The starting design is a 65-residue helical minibinder directed at a toxin from Pseudomonadota, whose sequence here may be a single domain. All structures and effects on binding come from computational prediction, and none has been confirmed by experiment.

Starting design: QNPSSPPQRYVERLAERYEAGDREALEVFQRMGERLAENKDRLMPGLMRALERNGMLDYIKRFLQ

Target: MSYSLSKKAEEDIIAIYLEGASQFGTRQADHYHQKLEEAFRFLADNPEAARQRTELNPPVRVHPFKSHIILYTANEKGEVFIVRIRHGHEDWIK

Folding the sequences together gives this model.
């Protein structure tokens, strides 16, 4: 329950949905979106599920999700902040 | 929670930012229109339905023309 999304993460969600709808149709894009939302809830319930990647600036946690990765932070209260959702591991390195 | 709802809420928030003059929101719609124009032969299945369902078509049209 305790998660929020950055403005850029919200933009990422839209882009992912439109690409999925374009390539595979809206039914599959809807399903992918539902699973992505479930992943956010999982992270909210398990804020330290992924290790913190200190080599990144700022440091973020990286949780793989299908063909994407979810970049997030968690504070000391366990509040999760979804920073970005990037395609594969190559996109988020840059 | 509405798991059957596509990302319409996020689209509505993006559109509100755009109407308020947010340059980053404008750039999002612009990039989406440019991708559509570059790949319309390959990416058309379902895309128009998604744009219409989420109320994006009016915002993107200006960058397709």
């Amino acid at each position: 329950m305790s998660y929020s999304l950055s403005k850029k993460a919200e933009e990422d969600i839209i882009a992912i949905y439109l690409e999925g709808a374009s390539q595979f149709g809206t039914r599959q894009a809807d399903h992918y979106h539902q699973k992505l939302e479930e992943a956010f809830r999982f992270l909210a319930d398990n804020p330290e599920a992924a290790r913190q990647r200190t080599e990144l600036n700022p440091p973020v946690r990286v949780h793989p999700f299908k063909s994407h990765i979810i970049l997030y932070t968690a504070n000391e209260k366990g509040e999760v902040f979804i920073v970005r959702i990037r395609h594969g591991h190559e996109d988020w390195i840059k | 929670q509405n798991p059957s709802s596509p990302p319409q809420r996020y689209v509505e928030r993006l559109a509100e930012r755009y109407e308020a003059g947010d340059r980053e929101a404008l750039e999002v719609f612009q990039r989406m229109g440019e991708r559509l124009a570059e790949n319309k032969d390959r990416l058309m299945p379902g895309l128009m339905r998604a744009l219409e369902r989420n109320g994006m078509l009016d915002y993107i049209k200006r960058f397709l023309q």

The binder's first helix lays P6 and P7 against target Y17 and gathers Y10, V11 and L14 around target I14, while its R13 and R17 form salt bridges with target E10 and E11. From the later helices, binder M32, L47, L51 and M56 cover target L18, and binder R35 and R53 pair with target E19 and D30. Every mutation below is in the binder, and each design is made from and compared with the best design so far, initially the starting one.

What does V11Y+P45S do to binding? V11 rests against target I14, while P45 has no lasting contact. Predicted binding is impaired, and the binder can no longer be placed with confidence. Tyrosine may be too bulky beside target I14, though losing the proline could also matter.

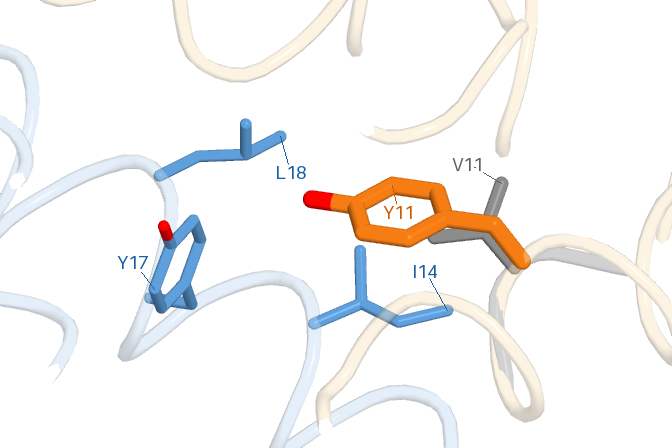
V11Y is shown near target I14, Y17 and L18, with the old side chain gray, the new one orange and target residues blue. Dashes in these pictures mark polar contacts in a single prediction; the text follows the consensus of the predictions, so the two can differ.

Could R13Q+L43S boost affinity? R13 pairs with target E10, and L43 is a loop residue without a steady partner. No, predicted binding falls, and no reliable pose emerges. Neutral glutamine cannot keep the salt bridge, a plausible cost that cannot be separated from the loop change.

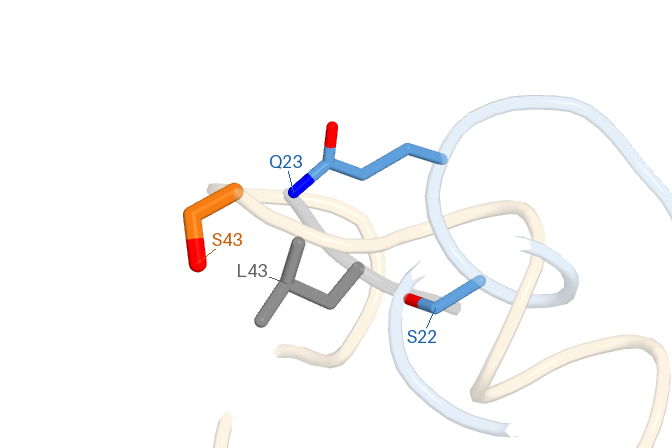
L43S is overlaid on the earlier pose beside target S22 and Q23.

What happens when the binder carries P3A+R13G? P3 makes no regular contact, whereas R13 bridges to target E10. Predicted binding deteriorates sharply, leaving the pose uncertain. Glycine removes the charge and tends to destabilize helices, so position 13 may suffer twice.

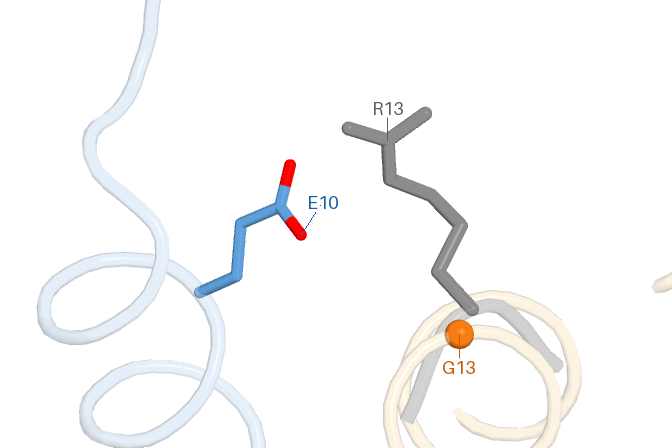
R13G is overlaid on the earlier pose beside target E10.

How does P6R+Y10Q affect binding? P6 touches target Y17, and Y10 nestles among target L5, E10, I13, I14 and H33. The pair greatly impairs predicted binding. There is no trustworthy pose to inspect, but glutamine probably cannot replace the ring's broad packing, and P6R may add to the damage.

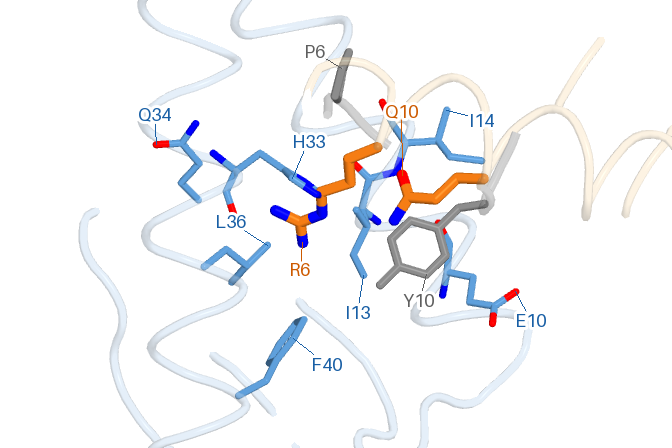
Y10Q and P6R are overlaid on the earlier pose with target E10, I13, I14, H33, Q34, L36 and F40.

Could P7N strengthen binding? P7 lies against target Y17 and H33. No, predicted binding drops steeply, and the binder's placement becomes unclear. This single change suggests that a small polar amide is a poor partner for the two target rings.

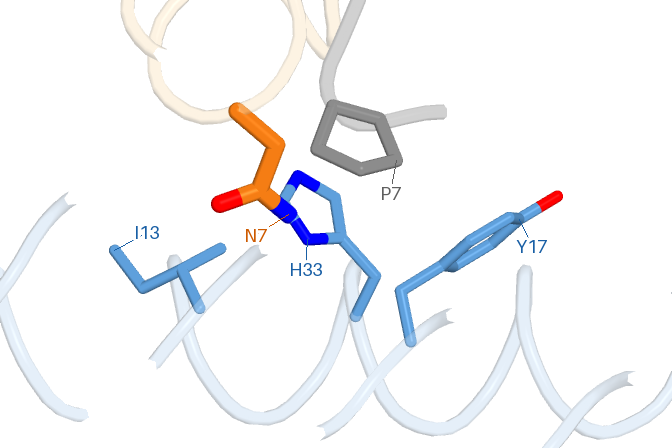
P7N is overlaid on the earlier pose with target I13, Y17 and H33.

What becomes of binding with Q1R+R13E? Q1 has no steady partner, and R13 offsets the charge of target E10. Predicted binding is far weaker, with no dependable pose. Glutamate would probably repel target E10. All three substitutions of R13 accompany losses, although each comes with a second mutation.

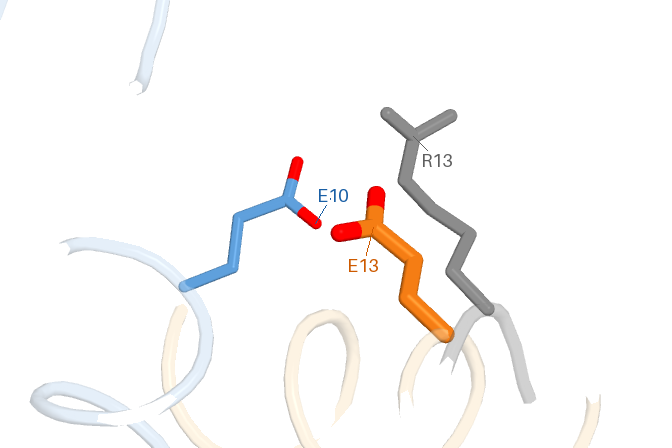
R13E is overlaid on the earlier pose beside target E10.

What does R17W do to binding? R17 leans on the similarly charged target K7 and forms a salt bridge with target E11. It severely impairs predicted binding, and the pose is unresolved. Losing the bridge and accommodating a large ring apparently outweigh any relief from repulsion.

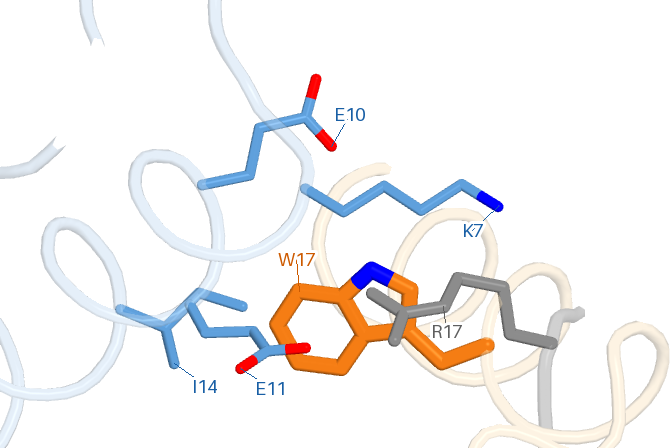
R17W is overlaid on the earlier pose with target K7, E10, E11 and I14.

Could V28F+R35F boost affinity? In the second helix, V28 touches target E11 and R35 pairs with target E19. Yes, predicted binding rises greatly, and this becomes the best design so far. F28 reaches across target E11, I14 and A15, while F35 finds no steady partner. Elsewhere, binder R53 loses its hydrogen bond to target T26, and binder R31 approaches the like charge of target K8. The wider packing of F28 is a likely source of the gain, though this pair alone cannot assign the credit.

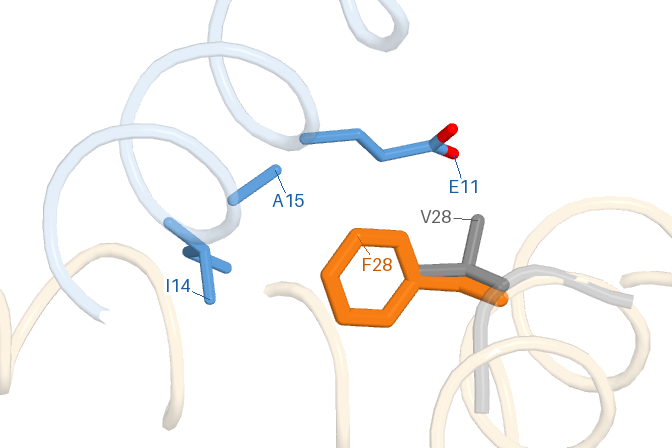
V28F is shown with target E11, I14 and A15.

What happens when this new design carries F28I? F28 spans target E11, I14 and A15. Predicted binding deteriorates sharply. I28 keeps only target E11, and shifts elsewhere, including binder M32 replacing binder M56 against target I14, do not compensate. Position 28 seems to need the ring's reach as well as its hydrophobicity, and F28 stays.

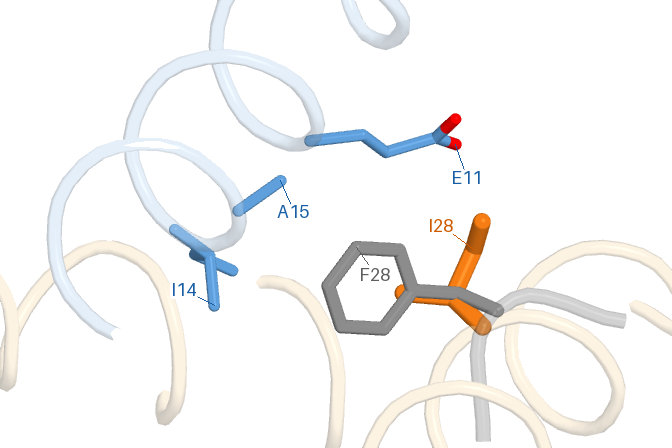
F28I is shown with target E11, I14 and A15.

How does P7M affect binding? In the best design so far, P7 touches only target Y17. It improves predicted binding and is carried forward. M7 contacts target I13, I14, Y17 and H33, binder M44 meets target F24, and binder R31 no longer sits near target K8. A long, flexible, nonpolar side chain probably fills space that proline leaves open and asparagine suits poorly.

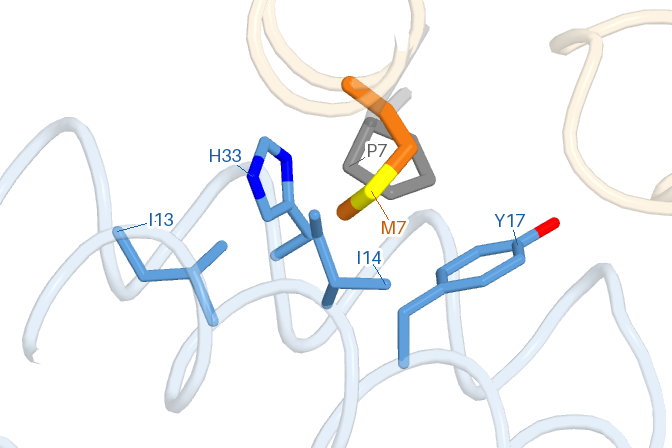
P7M is shown with target I13, I14, Y17 and H33.

Could P3L tighten binding? P3 sits in the opening loop without a lasting target contact. No, predicted binding weakens. L3 also finds no partner, while binder M44 loses a backbone hydrogen bond with target S22 and binder L47 leaves target A21. Local contacts do not explain these distant changes.

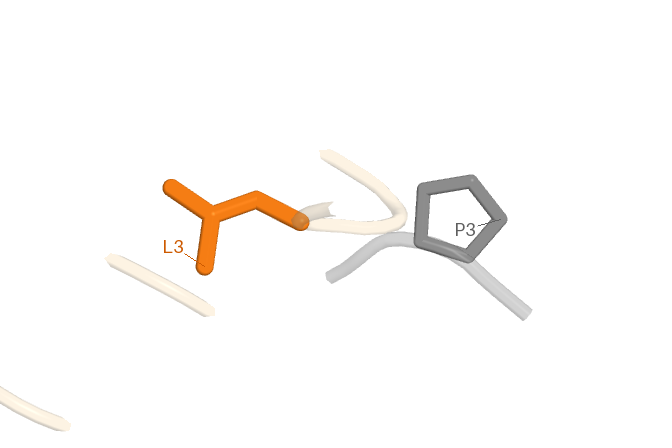
P3L is shown with no target residue close enough to draw.

What becomes of binding with Y10Q+E24V? Y10 now lies against target L5, E10, I13 and I14 and hydrogen bonds to target E37, while binder E24 sits near the like charge of target E11. Predicted binding falls steeply, and no convincing pose remains. Any relief from removing E24 is evidently insufficient. Both designs containing Y10Q fare badly, which points to the tyrosine without isolating it.

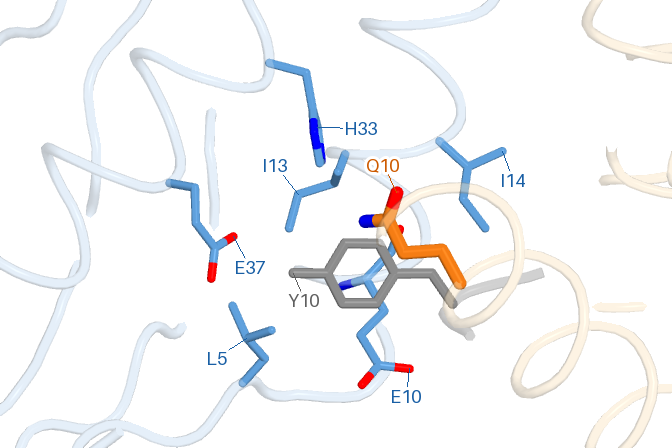
Y10Q is overlaid on the earlier pose with target L5, E10, I13, I14, H33 and E37.

What does F28I do now that binder M7 is present? F28 still covers target E11, I14 and A15. It again greatly impairs predicted binding. I28 retains only target E11, binder M32 moves onto target I14, and binder M44 loses its packing against target S22. The added packing at position 7 apparently cannot stand in for the ring.

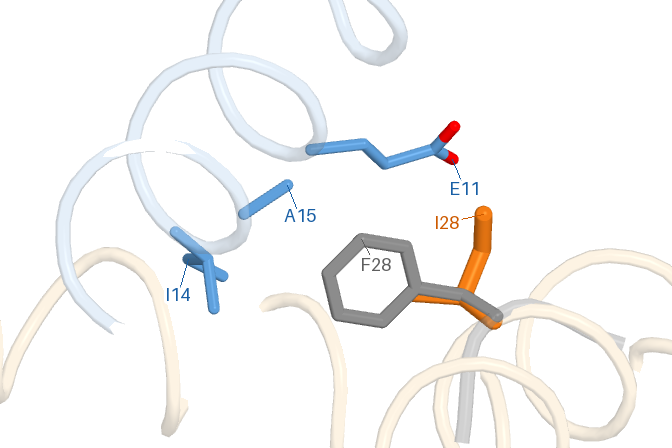
F28I is shown beside target E11, I14 and A15.

Could Y10F+L51W boost affinity? Y10 combines broad packing with a hydrogen bond to target E37, and L51, in the third helix, rests on target L18. No, predicted binding is much reduced, and the pose is uncertain. Phenylalanine lacks the hydroxyl for that bond, and tryptophan may crowd target L18. Either or both could be responsible.

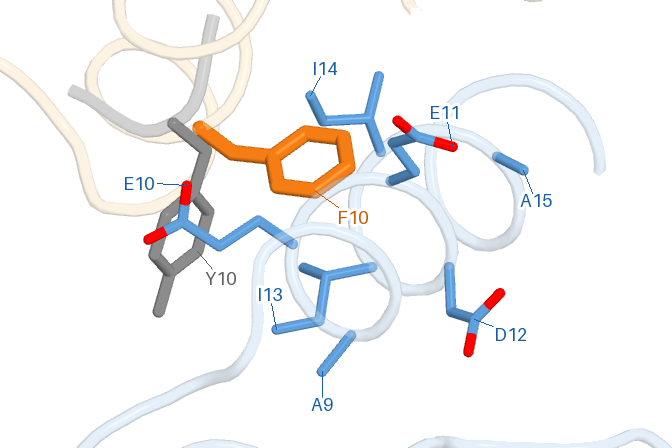
Y10F is overlaid on the earlier pose with target residues A9 through A15.

What happens when the binder carries V11I+L43Q? V11 contacts target I14, and the loop residue L43 only grazes target S22. Predicted binding improves, making this the best design so far. I11 stays on target I14, and Q43 has no regular partner. Binder R49 gains contact with target T26, and binder R53 gains a hydrogen bond to target Y17 and a salt bridge with target D30, while binder M32 and F35 lose packing. Isoleucine may fit more snugly than valine without the bulk of tyrosine, but the loop change could equally help by repositioning the third helix.

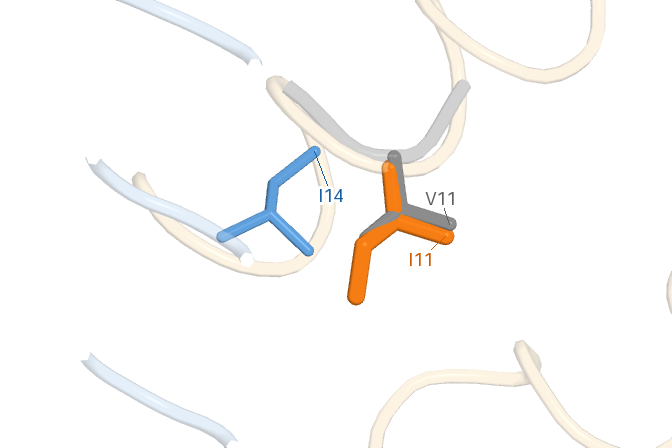
V11I is shown with target I14.

How does F35R+I60V affect binding? Neither F35 nor I60, in the fourth helix, steadily touches the target. The pair greatly impairs predicted binding. R35 restores the salt bridge with target E19, and packing grows around target I14 and L18, but binder P6, R49 and R53 lose their respective contacts with target H33, T26 and Y17. The bridge may draw the binder into a less favorable position, or the smaller V60 may loosen its fold.

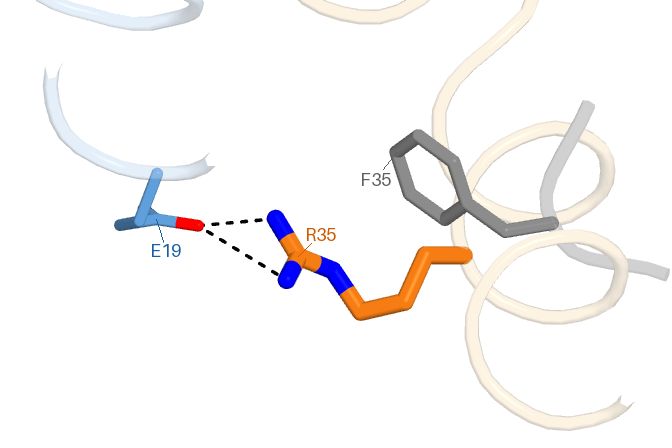
F35R is shown with target E19.

Could M7W strengthen binding? M7 fits among target I13, I14, Y17 and H33. No, predicted binding drops sharply. W7 keeps the other partners but misses target I13, and binder R53 loses its hydrogen bond to target Y17. The rigid ring probably cannot follow methionine into this recess, so shape seems to count for more than size.

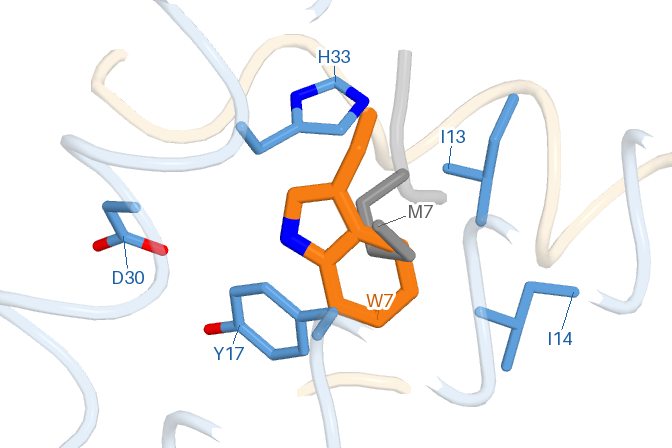
M7W is shown with target I13, I14, Y17, D30 and H33.

What becomes of binding with P6S+F35R? P6 now rests on target H33, and F35 has no steady partner. Predicted binding deteriorates greatly. Yet S6 hydrogen bonds to target H33, R35 pairs with target E19, and packing increases elsewhere, so the contacts do not explain the loss. Proline may help define the start of the first helix. Both returns to R35 accompany large losses, though neither tests it alone.

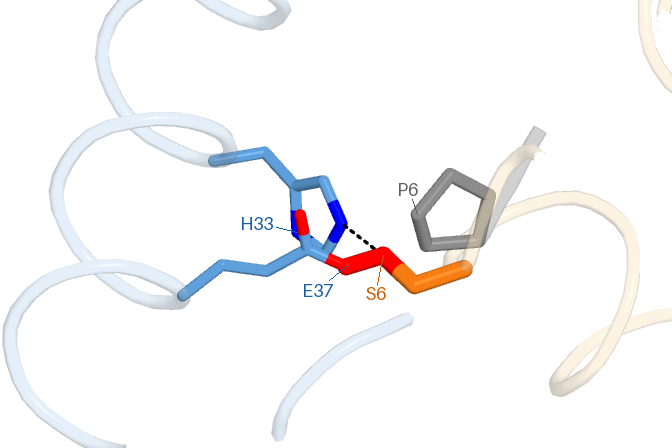
P6S is shown with target H33 and E37.

What does K40I+I60L do to binding? Neither K40, in a loop, nor I60 has a lasting target contact. The pair severely impairs predicted binding. The new side chains also lack partners, although binder F35 gains contact with target S22 and binder M56 with target L18. The interface offers no clear explanation, and the cause may lie in the binder's own fold.

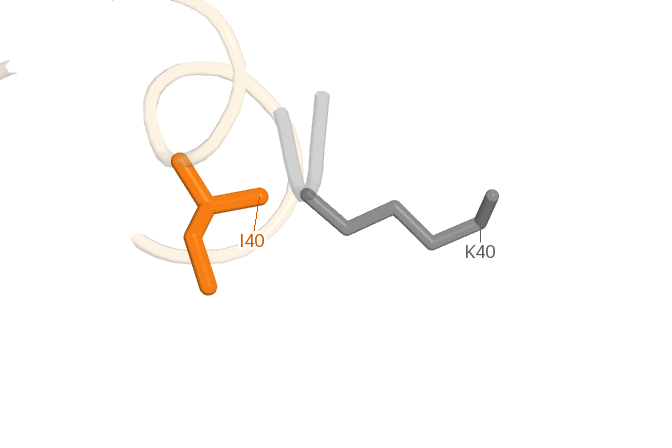
K40I is shown with no target residue near enough to draw.

The best design overall carries P7M+V11I+V28F+R35F+L43Q. It is predicted to bind far better than the starting design, and its interface is modelled with confidence.

Final design: QNPSSPMQRYIERLAERYEAGDREALEFFQRMGEFLAENKDRQMPGLMRALERNGMLDYIKRFLQ

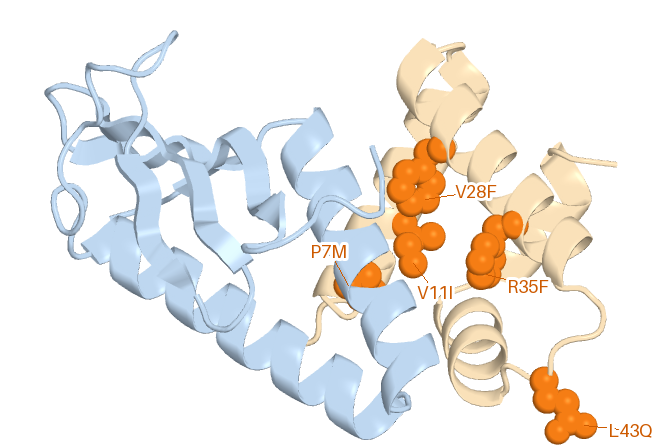
The final complex shows the target in pale blue and the binder in pale orange, with side chains that differ from the start as orange spheres.

The predictions favor a binder that surrounds target I14 with well-fitted nonpolar side chains. The clearest evidence is for flexible methionine at binder position 7, reaching target I13, I14, Y17 and H33, and for phenylalanine at binder position 28, spanning target E11 and I14. Binder Y10 adds broad packing and a hydrogen bond to target E37, binder I11 and L14 complete the patch, and binder L47 and L51 cover target L18. Around this center, the favored design has arginines at positions 13, 17 and 53 facing target E10, E11 and D30.

The predictions argue against asparagine or tryptophan at binder position 7, isoleucine at 28, tryptophan at 17 and leucine at 3. With less certainty, because the mutations come in pairs, they also discourage replacing binder P6, Y10 or R13, putting large rings at 11 or 51, and restoring arginine at 35. An extra salt bridge does not guarantee better predicted binding, and positions that never steadily touch the target still need care.